The binder covers a surface where helices run alongside a beta strand, with hydrophobic side chains between them and charged residues around the rim. This surface belongs to an Smr domain-containing protein from Vibrio, and the binder is an antibody Fv.

Target: MLLESIRAATYEPAIRFKTDVTEARQRVVDFAIAEVRKKAEQGETVTVLTLDHIVNARYRLVDWLRSYFIKEGFSFSVSSTPERVTVIIRW

Starting design: VH: QVQLVQSGAEVKKPGSSVKVSCKASGGSFIIVFIHWVRQAPGQGLEWIGRILPDDGTTNYNQKFKGRATITADKSTSTAYMELSSLRSEDTAVYYCAREQLLSTATLAYWGQGTLVTVSS VL: QIQLTQSPSSLSASVGDRVTITCSASSSVSSMYWYQQKPGKAPKAWIYYASNPESGVPSRFSGSGSGTDYTLTISSLQPEDFATYYCQQHYGGLITFGGGTKVEIK

Backbone model:
Amino acid sequence: MLLESIRAATYEPAIRFKTDVTEARQRVVDFAIAEVRKKAEQGETVTVLTLDHIVNARYRLVDWLRSYFIKEGFSFSVSSTPERVTVIIRW
Amino acid sequence: QVQLVQSGAEVKKPGSSVKVSCKASGGSFIIVFIHWVRQAPGQGLEWIGRILPDDGTTNYNQKFKGRATITADKSTSTAYMELSSLRSEDTAVYYCAREQLLSTATLAYWGQGTLVTVSS
Amino acid sequence: QIQLTQSPSSLSASVGDRVTITCSASSSVSSMYWYQQKPGKAPKAWIYYASNPESGVPSRFSGSGSGTDYTLTISSLQPEDFATYYCQQHYGGLITFGGGTKVEIK
Repeated sequence: MLLESIRAATYEPAIRFKTDVTEARQRVVDFAIAEVRKKAEQGETVTVLTLDHIVNARYRLVDWLRSYFIKEGFSFSVSSTPERVTVIIRW
Repeated sequence: QVQLVQSGAEVKKPGSSVKVSCKASGGSFIIVFIHWVRQAPGQGLEWIGRILPDDGTTNYNQKFKGRATITADKSTSTAYMELSSLRSEDTAVYYCAREQLLSTATLAYWGQGTLVTVSS
Repeated sequence: QIQLTQSPSSLSASVGDRVTITCSASSSVSSMYWYQQKPGKAPKAWIYYASNPESGVPSRFSGSGSGTDYTLTISSLQPEDFATYYCQQHYGGLITFGGGTKVEIK
């Protein structure tokens, strides 16, 4: 009981971080799909999304987005400036 | 739906400090920057700074460095802006604003504003 | 620090007029954002990435530009377009607003 309680307290921050990452990635993919659909309904074949470098690095959001959209058959490219990460999705 | 609700109006004396709160509901609080912007009567918008609530990363307008302190409390989804050594020209409406997810630097959601009046 | 200069600072125009507001940056920026603010209200995000209207923005509003020079155009001014418009840029975690352009309807 004591050792188990100490171990739970030790891993608490990691558990919270894992939960936050899952939520962040879920929201990001859902938002990106909605933006793609919105642009497609307007007759476009491209959309551009941006994130802060800090947010992307912390949650690896670009890698997650790339995995999803490449698997779904989209063109996916990334460019970076010191200010932000830009994602370009084409179909 | 993302909503930002700010604390009420304040009247302050010169030389004192003010701390304005901004409670966020709906959407993600910790993965987007929260910004503070002020507007003096009849004047334009002036950016004060921003915070990423997840790790406390901040950036400040040079004009406010040393006087403004932006903090966040993840457990209550509340951001704070404290301005010290108040002067009459600090009289303004203070807004918090949140970035749009996947559209960094787009201030898509704004609080209702907090009037801070600095007078003797 | 990047400075944004909006022109004009104010204008008065008739319903149906084409209105152009300019925003010039002191050095090249990668994009520009526009906000509409009505008296007594918080600003509303209006145009993002220089040329993309936000949801609900009337089609008469368009944005353009690159580098240092950006414009907001209202193709046929309507009475509800009375507002102040601000440009905004982002660089290195820092945000700058233009001085604003007040649009008044005759």

Every structure and outcome here is a prediction, with no experimental measurement behind it. Binder residues carry H: (heavy chain) or L: (light chain), target residues have no prefix, and numbering is sequential along each chain. Each mutant is compared with the parent, the best design so far.

Would the H:Thr104Pro mutant be a stronger or a weaker candidate for binding?

Result: Weaker, the prediction suggests. In CDR-H3, H:Thr104 forms a backbone hydrogen bond with strand residue Thr50 and rests against Leu51 and Arg84. The mutant cannot be placed reliably on the target. Proline lacks an amide hydrogen and restricts the backbone, so it probably disrupts this pairing.

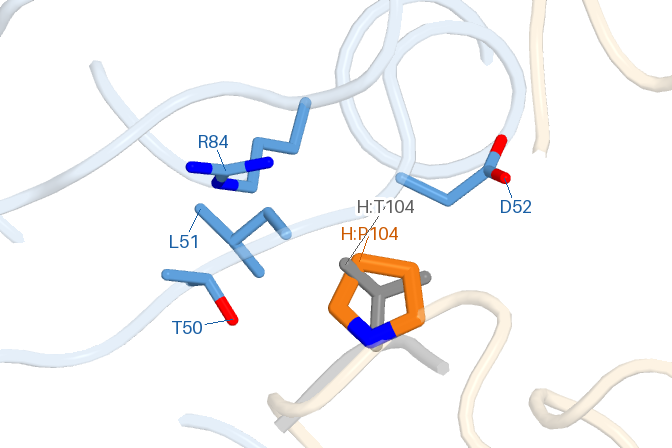
H:Thr104Pro, with the old side chain gray, the new one orange, and target residues Thr50, Leu51, Asp52 and Arg84 blue. These views use one predicted model apiece and draw its polar contacts as dashes; the discussion ignores those that don't recur across predictions.

What is your best estimate: does H:Ile31Tyr with L:Ser30Trp strengthen, weaken or preserve binding?

Result: Weakens it, by the computed estimate. In the parent, H:Ile31 of CDR-H1 lies against Ala24 and Tyr59, while L:Ser30 of CDR-L1 hydrogen-bonds to Arg84. No dependable complex emerges for the mutant. Either large ring might crowd its site, but their effects cannot be separated.

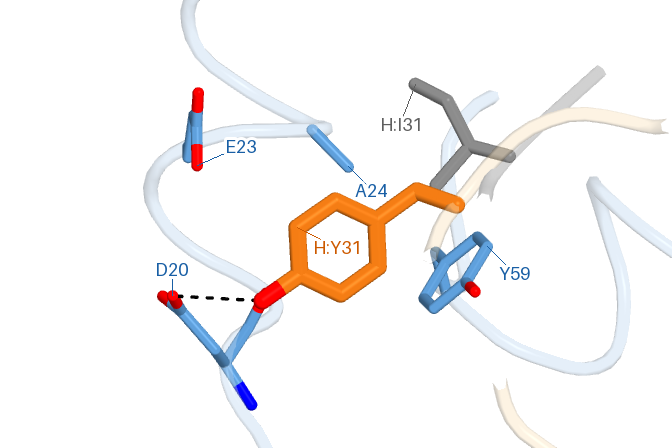
H:Ile31Tyr beside Asp20, Glu23, Ala24 and Tyr59.

In which direction do H:Arg50Asp and H:Leu102Tyr push predicted binding?

Result: Steeply downward. H:Arg50 forms a salt bridge with Asp52, and H:Leu102 occupies a hydrophobic pocket lined by Val28, Phe31, Ala32, Leu49 and Leu51. The mutant's placement is uncertain. Aspartate facing aspartate could repel, and tyrosine may be too large and polar for the pocket.

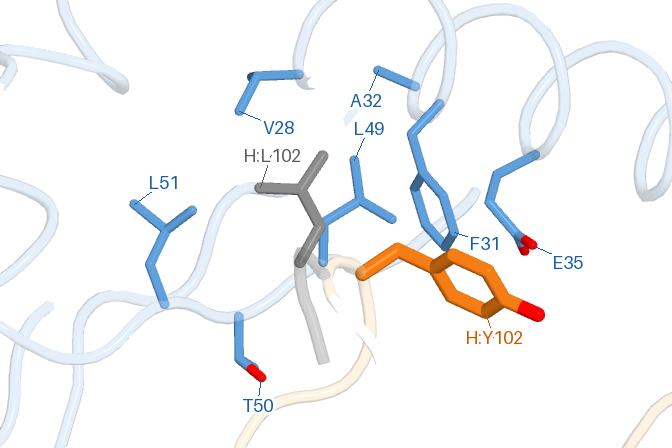
H:Leu102Tyr, laid onto the parent's pose, among Val28, Phe31, Ala32, Leu49 and Leu51.

Is L:His90Trp with L:Tyr91Asn expected to increase affinity?

Result: No; little change is expected, and the parent stays. In CDR-L3, L:Trp90 leans on Glu83 and Arg84, where histidine only grazes Glu83. Next door, L:Asn91 gives up most of tyrosine's contact with Glu83. The gain and loss may cancel.

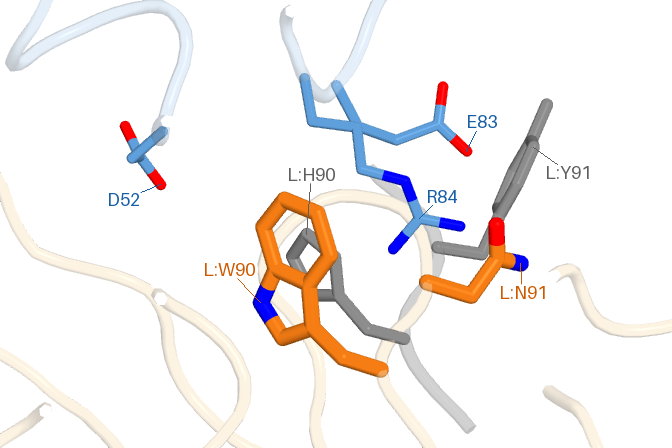
L:His90Trp and L:Tyr91Asn with Asp52, Glu83 and Arg84.

How would you categorise H:Ile30Ser with L:Ser30Asp: affinity-enhancing, affinity-reducing or affinity-neutral?

Result: Affinity-enhancing, as modelled, and both swaps carry forward. L:Asp30 turns a hydrogen bond with Arg84 into a salt bridge. H:Ser30 loses isoleucine's contact with Asp20 and just brushes Tyr59, while H:Thr104 gains hydrogen bonds to the backbone of Thr50 and Leu51. Pairing opposite charges may help, as may removing a hydrophobic group from beside an acid.

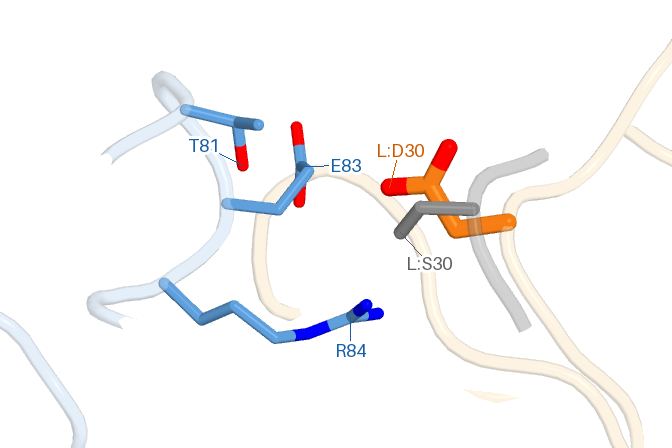
L:Ser30Asp with Thr81, Glu83 and Arg84.

Would L:Pro53Leu make a stronger or a weaker candidate?

Result: Neither; it is predicted to be about equivalent and is not kept. Neither residue holds a steady target contact at this CDR-L2 position. A hydrogen bond appears between L:Ser55 and Lys38, without evident benefit.

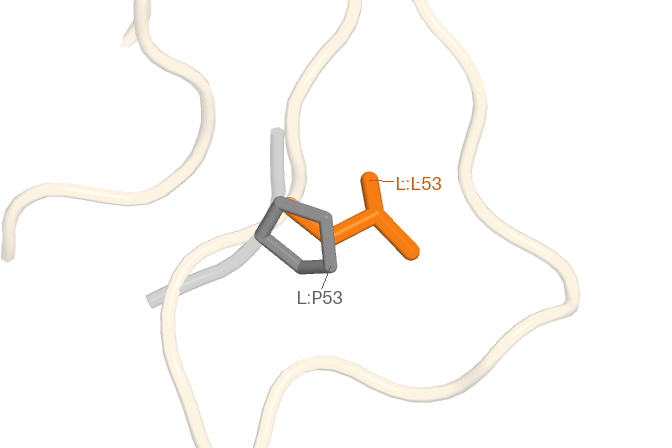
L:Pro53Leu, with no target residue close enough to draw.

By your estimate, does H:Ser103Ile strengthen, weaken or preserve binding?

Result: Weakens it, according to the prediction. H:Ser103 pairs backbone to backbone with Thr50, which isoleucine scarcely reaches. Neighbouring H:Thr104 also loses hydrogen bonds to the backbone of Thr50, Leu51 and Asp52. The bulkier, branched side chain probably shifts the loop away from the strand.

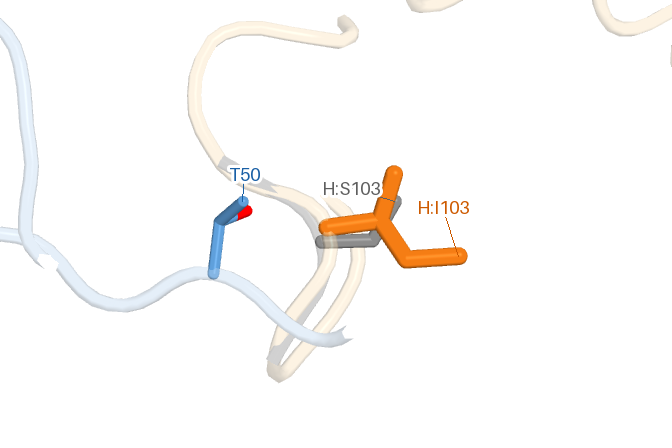
H:Ser103Ile beside Thr50.

Which way do H:Ser30Asp and H:Leu52Asn push modelled binding?

Result: Downward. H:Asp30 gains a backbone hydrogen bond with Tyr59, but in CDR-H2 leucine's packing against Val55 gives way to faint contact with Ile54 and Val55. H:Thr104 also rearranges its bonds to the strand. Polar asparagine may suit the hydrophobic patch poorly, though neither swap is tested alone.

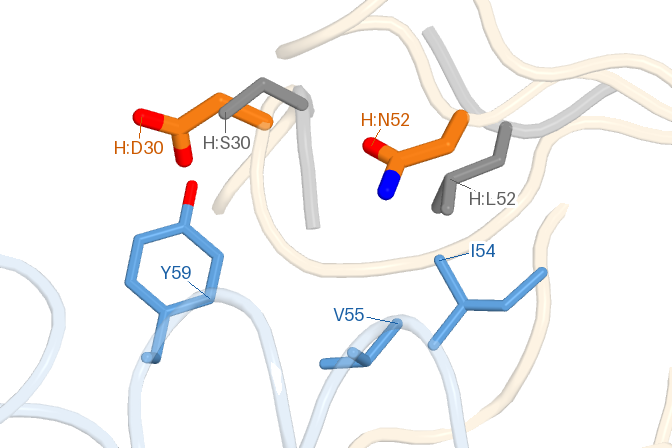
H:Leu52Asn and H:Ser30Asp with Ile54, Val55 and Tyr59.

Is H:Asp54Trp expected to increase affinity?

Result: No; a decrease is expected. H:Asp54 makes a salt bridge with Arg58 and a hydrogen bond with Tyr59. Tryptophan still lies against both and reaches Phe17, but loses those polar bonds. The extra surface apparently cannot replace them.

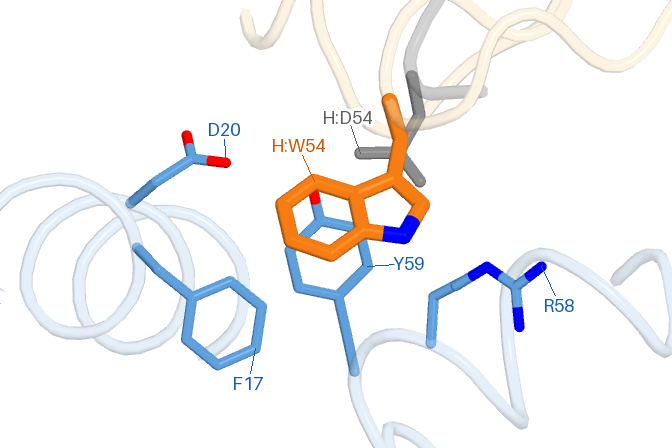
H:Asp54Trp with Phe17, Asp20, Arg58 and Tyr59.

Is H:Leu102Met affinity-enhancing, affinity-reducing or affinity-neutral?

Result: Affinity-reducing, as computed. Methionine keeps the backbone bond to Thr50 and most of the pocket contacts, but loses Ala32. H:Glu99 also ends up near the like-charged Asp52. A flexible, unbranched chain may fill this pocket less snugly than leucine.

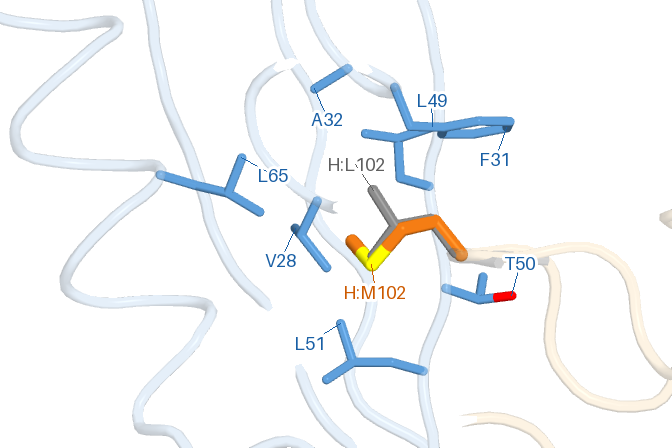
H:Leu102Met among Val28, Phe31, Ala32, Leu49 and Leu51.

Would H:Ile31Tyr with H:Leu102Glu be a stronger or a weaker candidate?

Result: Far weaker, the prediction suggests. The parent's isoleucine against Ala24 and Tyr59 and its leucine in the pocket are both gone, and no trustworthy pose remains. Burying glutamate among hydrophobic residues is probably costly, but H:Tyr31 may contribute too.

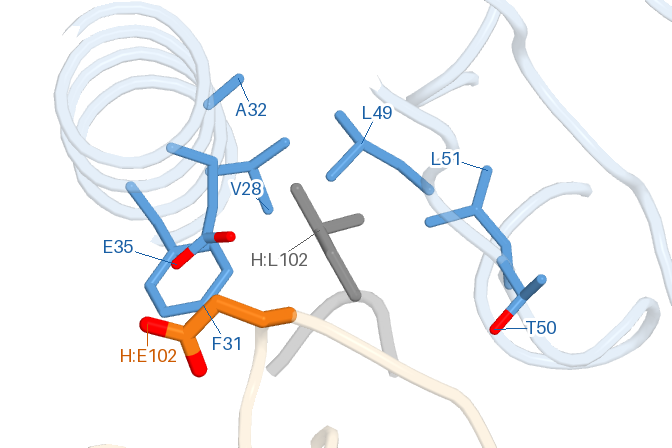
H:Leu102Glu, laid onto the parent's pose, among Val28, Phe31, Glu35, Leu49 and Leu51.

Would you estimate that H:Val32Tyr strengthens, weakens or preserves binding?

Result: Strengthens it greatly, by the computed estimate, and this mutant becomes the parent. Valine has no lasting target contact, and tyrosine only skims Arg27. Nearby, however, H:Ser28 gains a hydrogen bond to Glu23, and H:Ile31 settles against Asp20 and Glu23. CDR-H3 gives up some contacts with Phe31 and Thr50. Tyrosine's own contact does not explain so large a gain; it may instead reposition CDR-H1 against the helix.

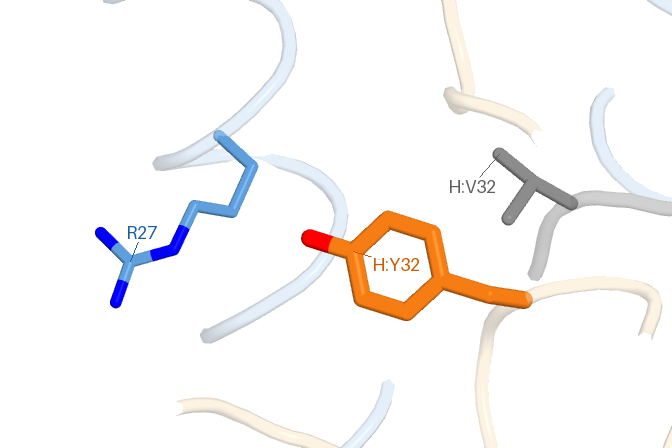
H:Val32Tyr beside Arg27.

In which direction does L:Pro53Leu push predicted binding in this parent?

Result: Nowhere much, so proline stays. Position L:53 now has a backbone hydrogen bond with Lys38, whichever side chain it bears. An added bond from L:Tyr48 to Lys38 brings no clear advantage.

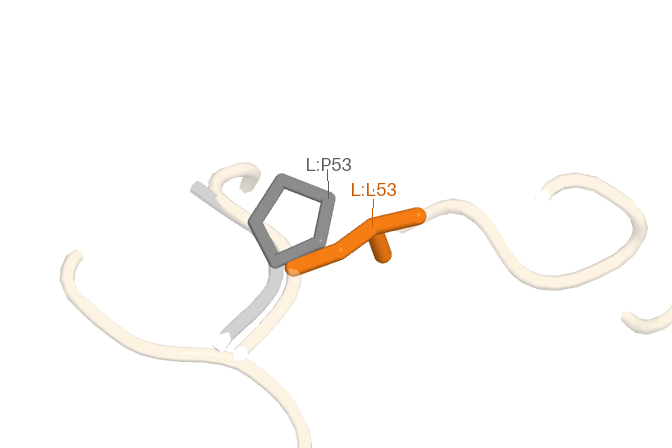
L:Pro53Leu, with no target residue near enough to be shown.

Is H:Leu102Phe expected to increase affinity?

Result: No; affinity is expected to fall. Phenylalanine touches all of leucine's pocket partners and adds Leu65, so the contacts alone do not explain the decline. Taken with methionine, this suggests that the pocket selects for shape as well as hydrophobicity.

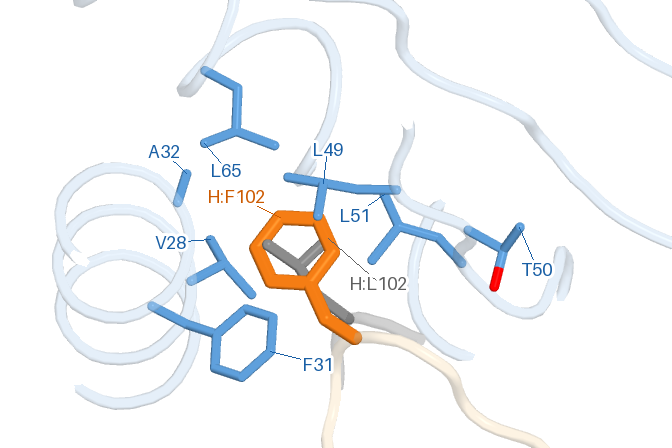
H:Leu102Phe among Val28, Phe31, Ala32, Leu49, Leu51 and Leu65.

Which category fits H:Ser28Asn: affinity-enhancing, affinity-reducing or affinity-neutral?

Result: Affinity-enhancing, as predicted, and the swap is kept. Asparagine retains serine's hydrogen bond and packing with Glu23 and adds a hydrogen bond to Asp20. Its longer amide side chain seems able to span these acids on one face of the helix. Elsewhere, H:Asp54 gains packing against Tyr59.

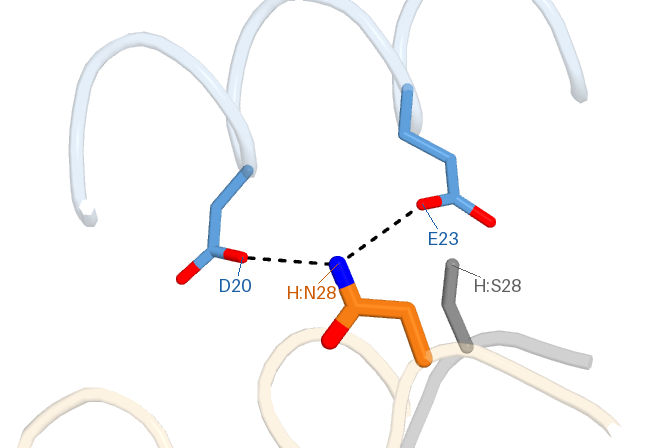
H:Ser28Asn with Asp20 and Glu23.

The best design overall carries H:Ser28Asn, H:Ile30Ser, H:Val32Tyr and L:Ser30Asp, and is predicted to bind far better than the start.

Final design: VH: QVQLVQSGAEVKKPGSSVKVSCKASGGNFSIYFIHWVRQAPGQGLEWIGRILPDDGTTNYNQKFKGRATITADKSTSTAYMELSSLRSEDTAVYYCAREQLLSTATLAYWGQGTLVTVSS VL: QIQLTQSPSSLSASVGDRVTITCSASSSVDSMYWYQQKPGKAPKAWIYYASNPESGVPSRFSGSGSGTDYTLTISSLQPEDFATYYCQQHYGGLITFGGGTKVEIK

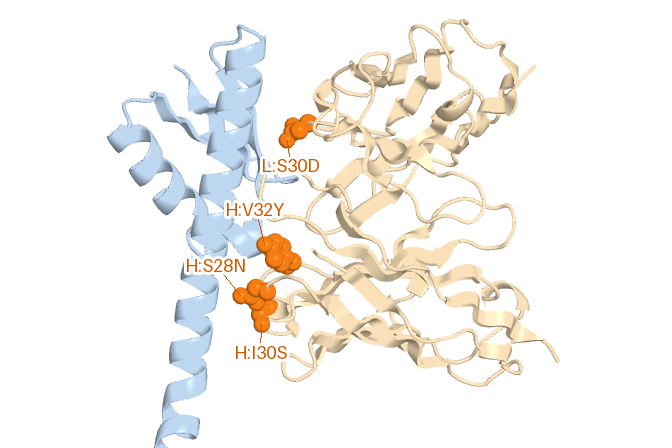
The final complex, with the target pale blue, the binder pale orange, and side chains that differ from the start as orange spheres.

At the centre of this site, the predictions favor leucine at H:102 in the hydrophobic pocket, followed by serine and threonine at H:103 and H:104, where the loop meets the Thr50 strand. Around it they favor complementary charges, H:Arg50 facing Asp52 and H:Asp54 facing Arg58, with hydrophobic H:Ile31 and H:Leu52 against the helices. Of these surrounding positions, only H:54 is tested alone.

In CDR-H1 they favor tyrosine at H:32 and asparagine at H:28, the latter bonding to Asp20 and Glu23. H:Ser30 and L:Asp30 are favored as a pair, although in the final complex L:Asp30 contacts Thr81 and Glu83 rather than Arg84. The predictions argue against proline or a bulky branched residue along the strand, replacing the pocket leucine, and trading a salt bridge for aromatic bulk.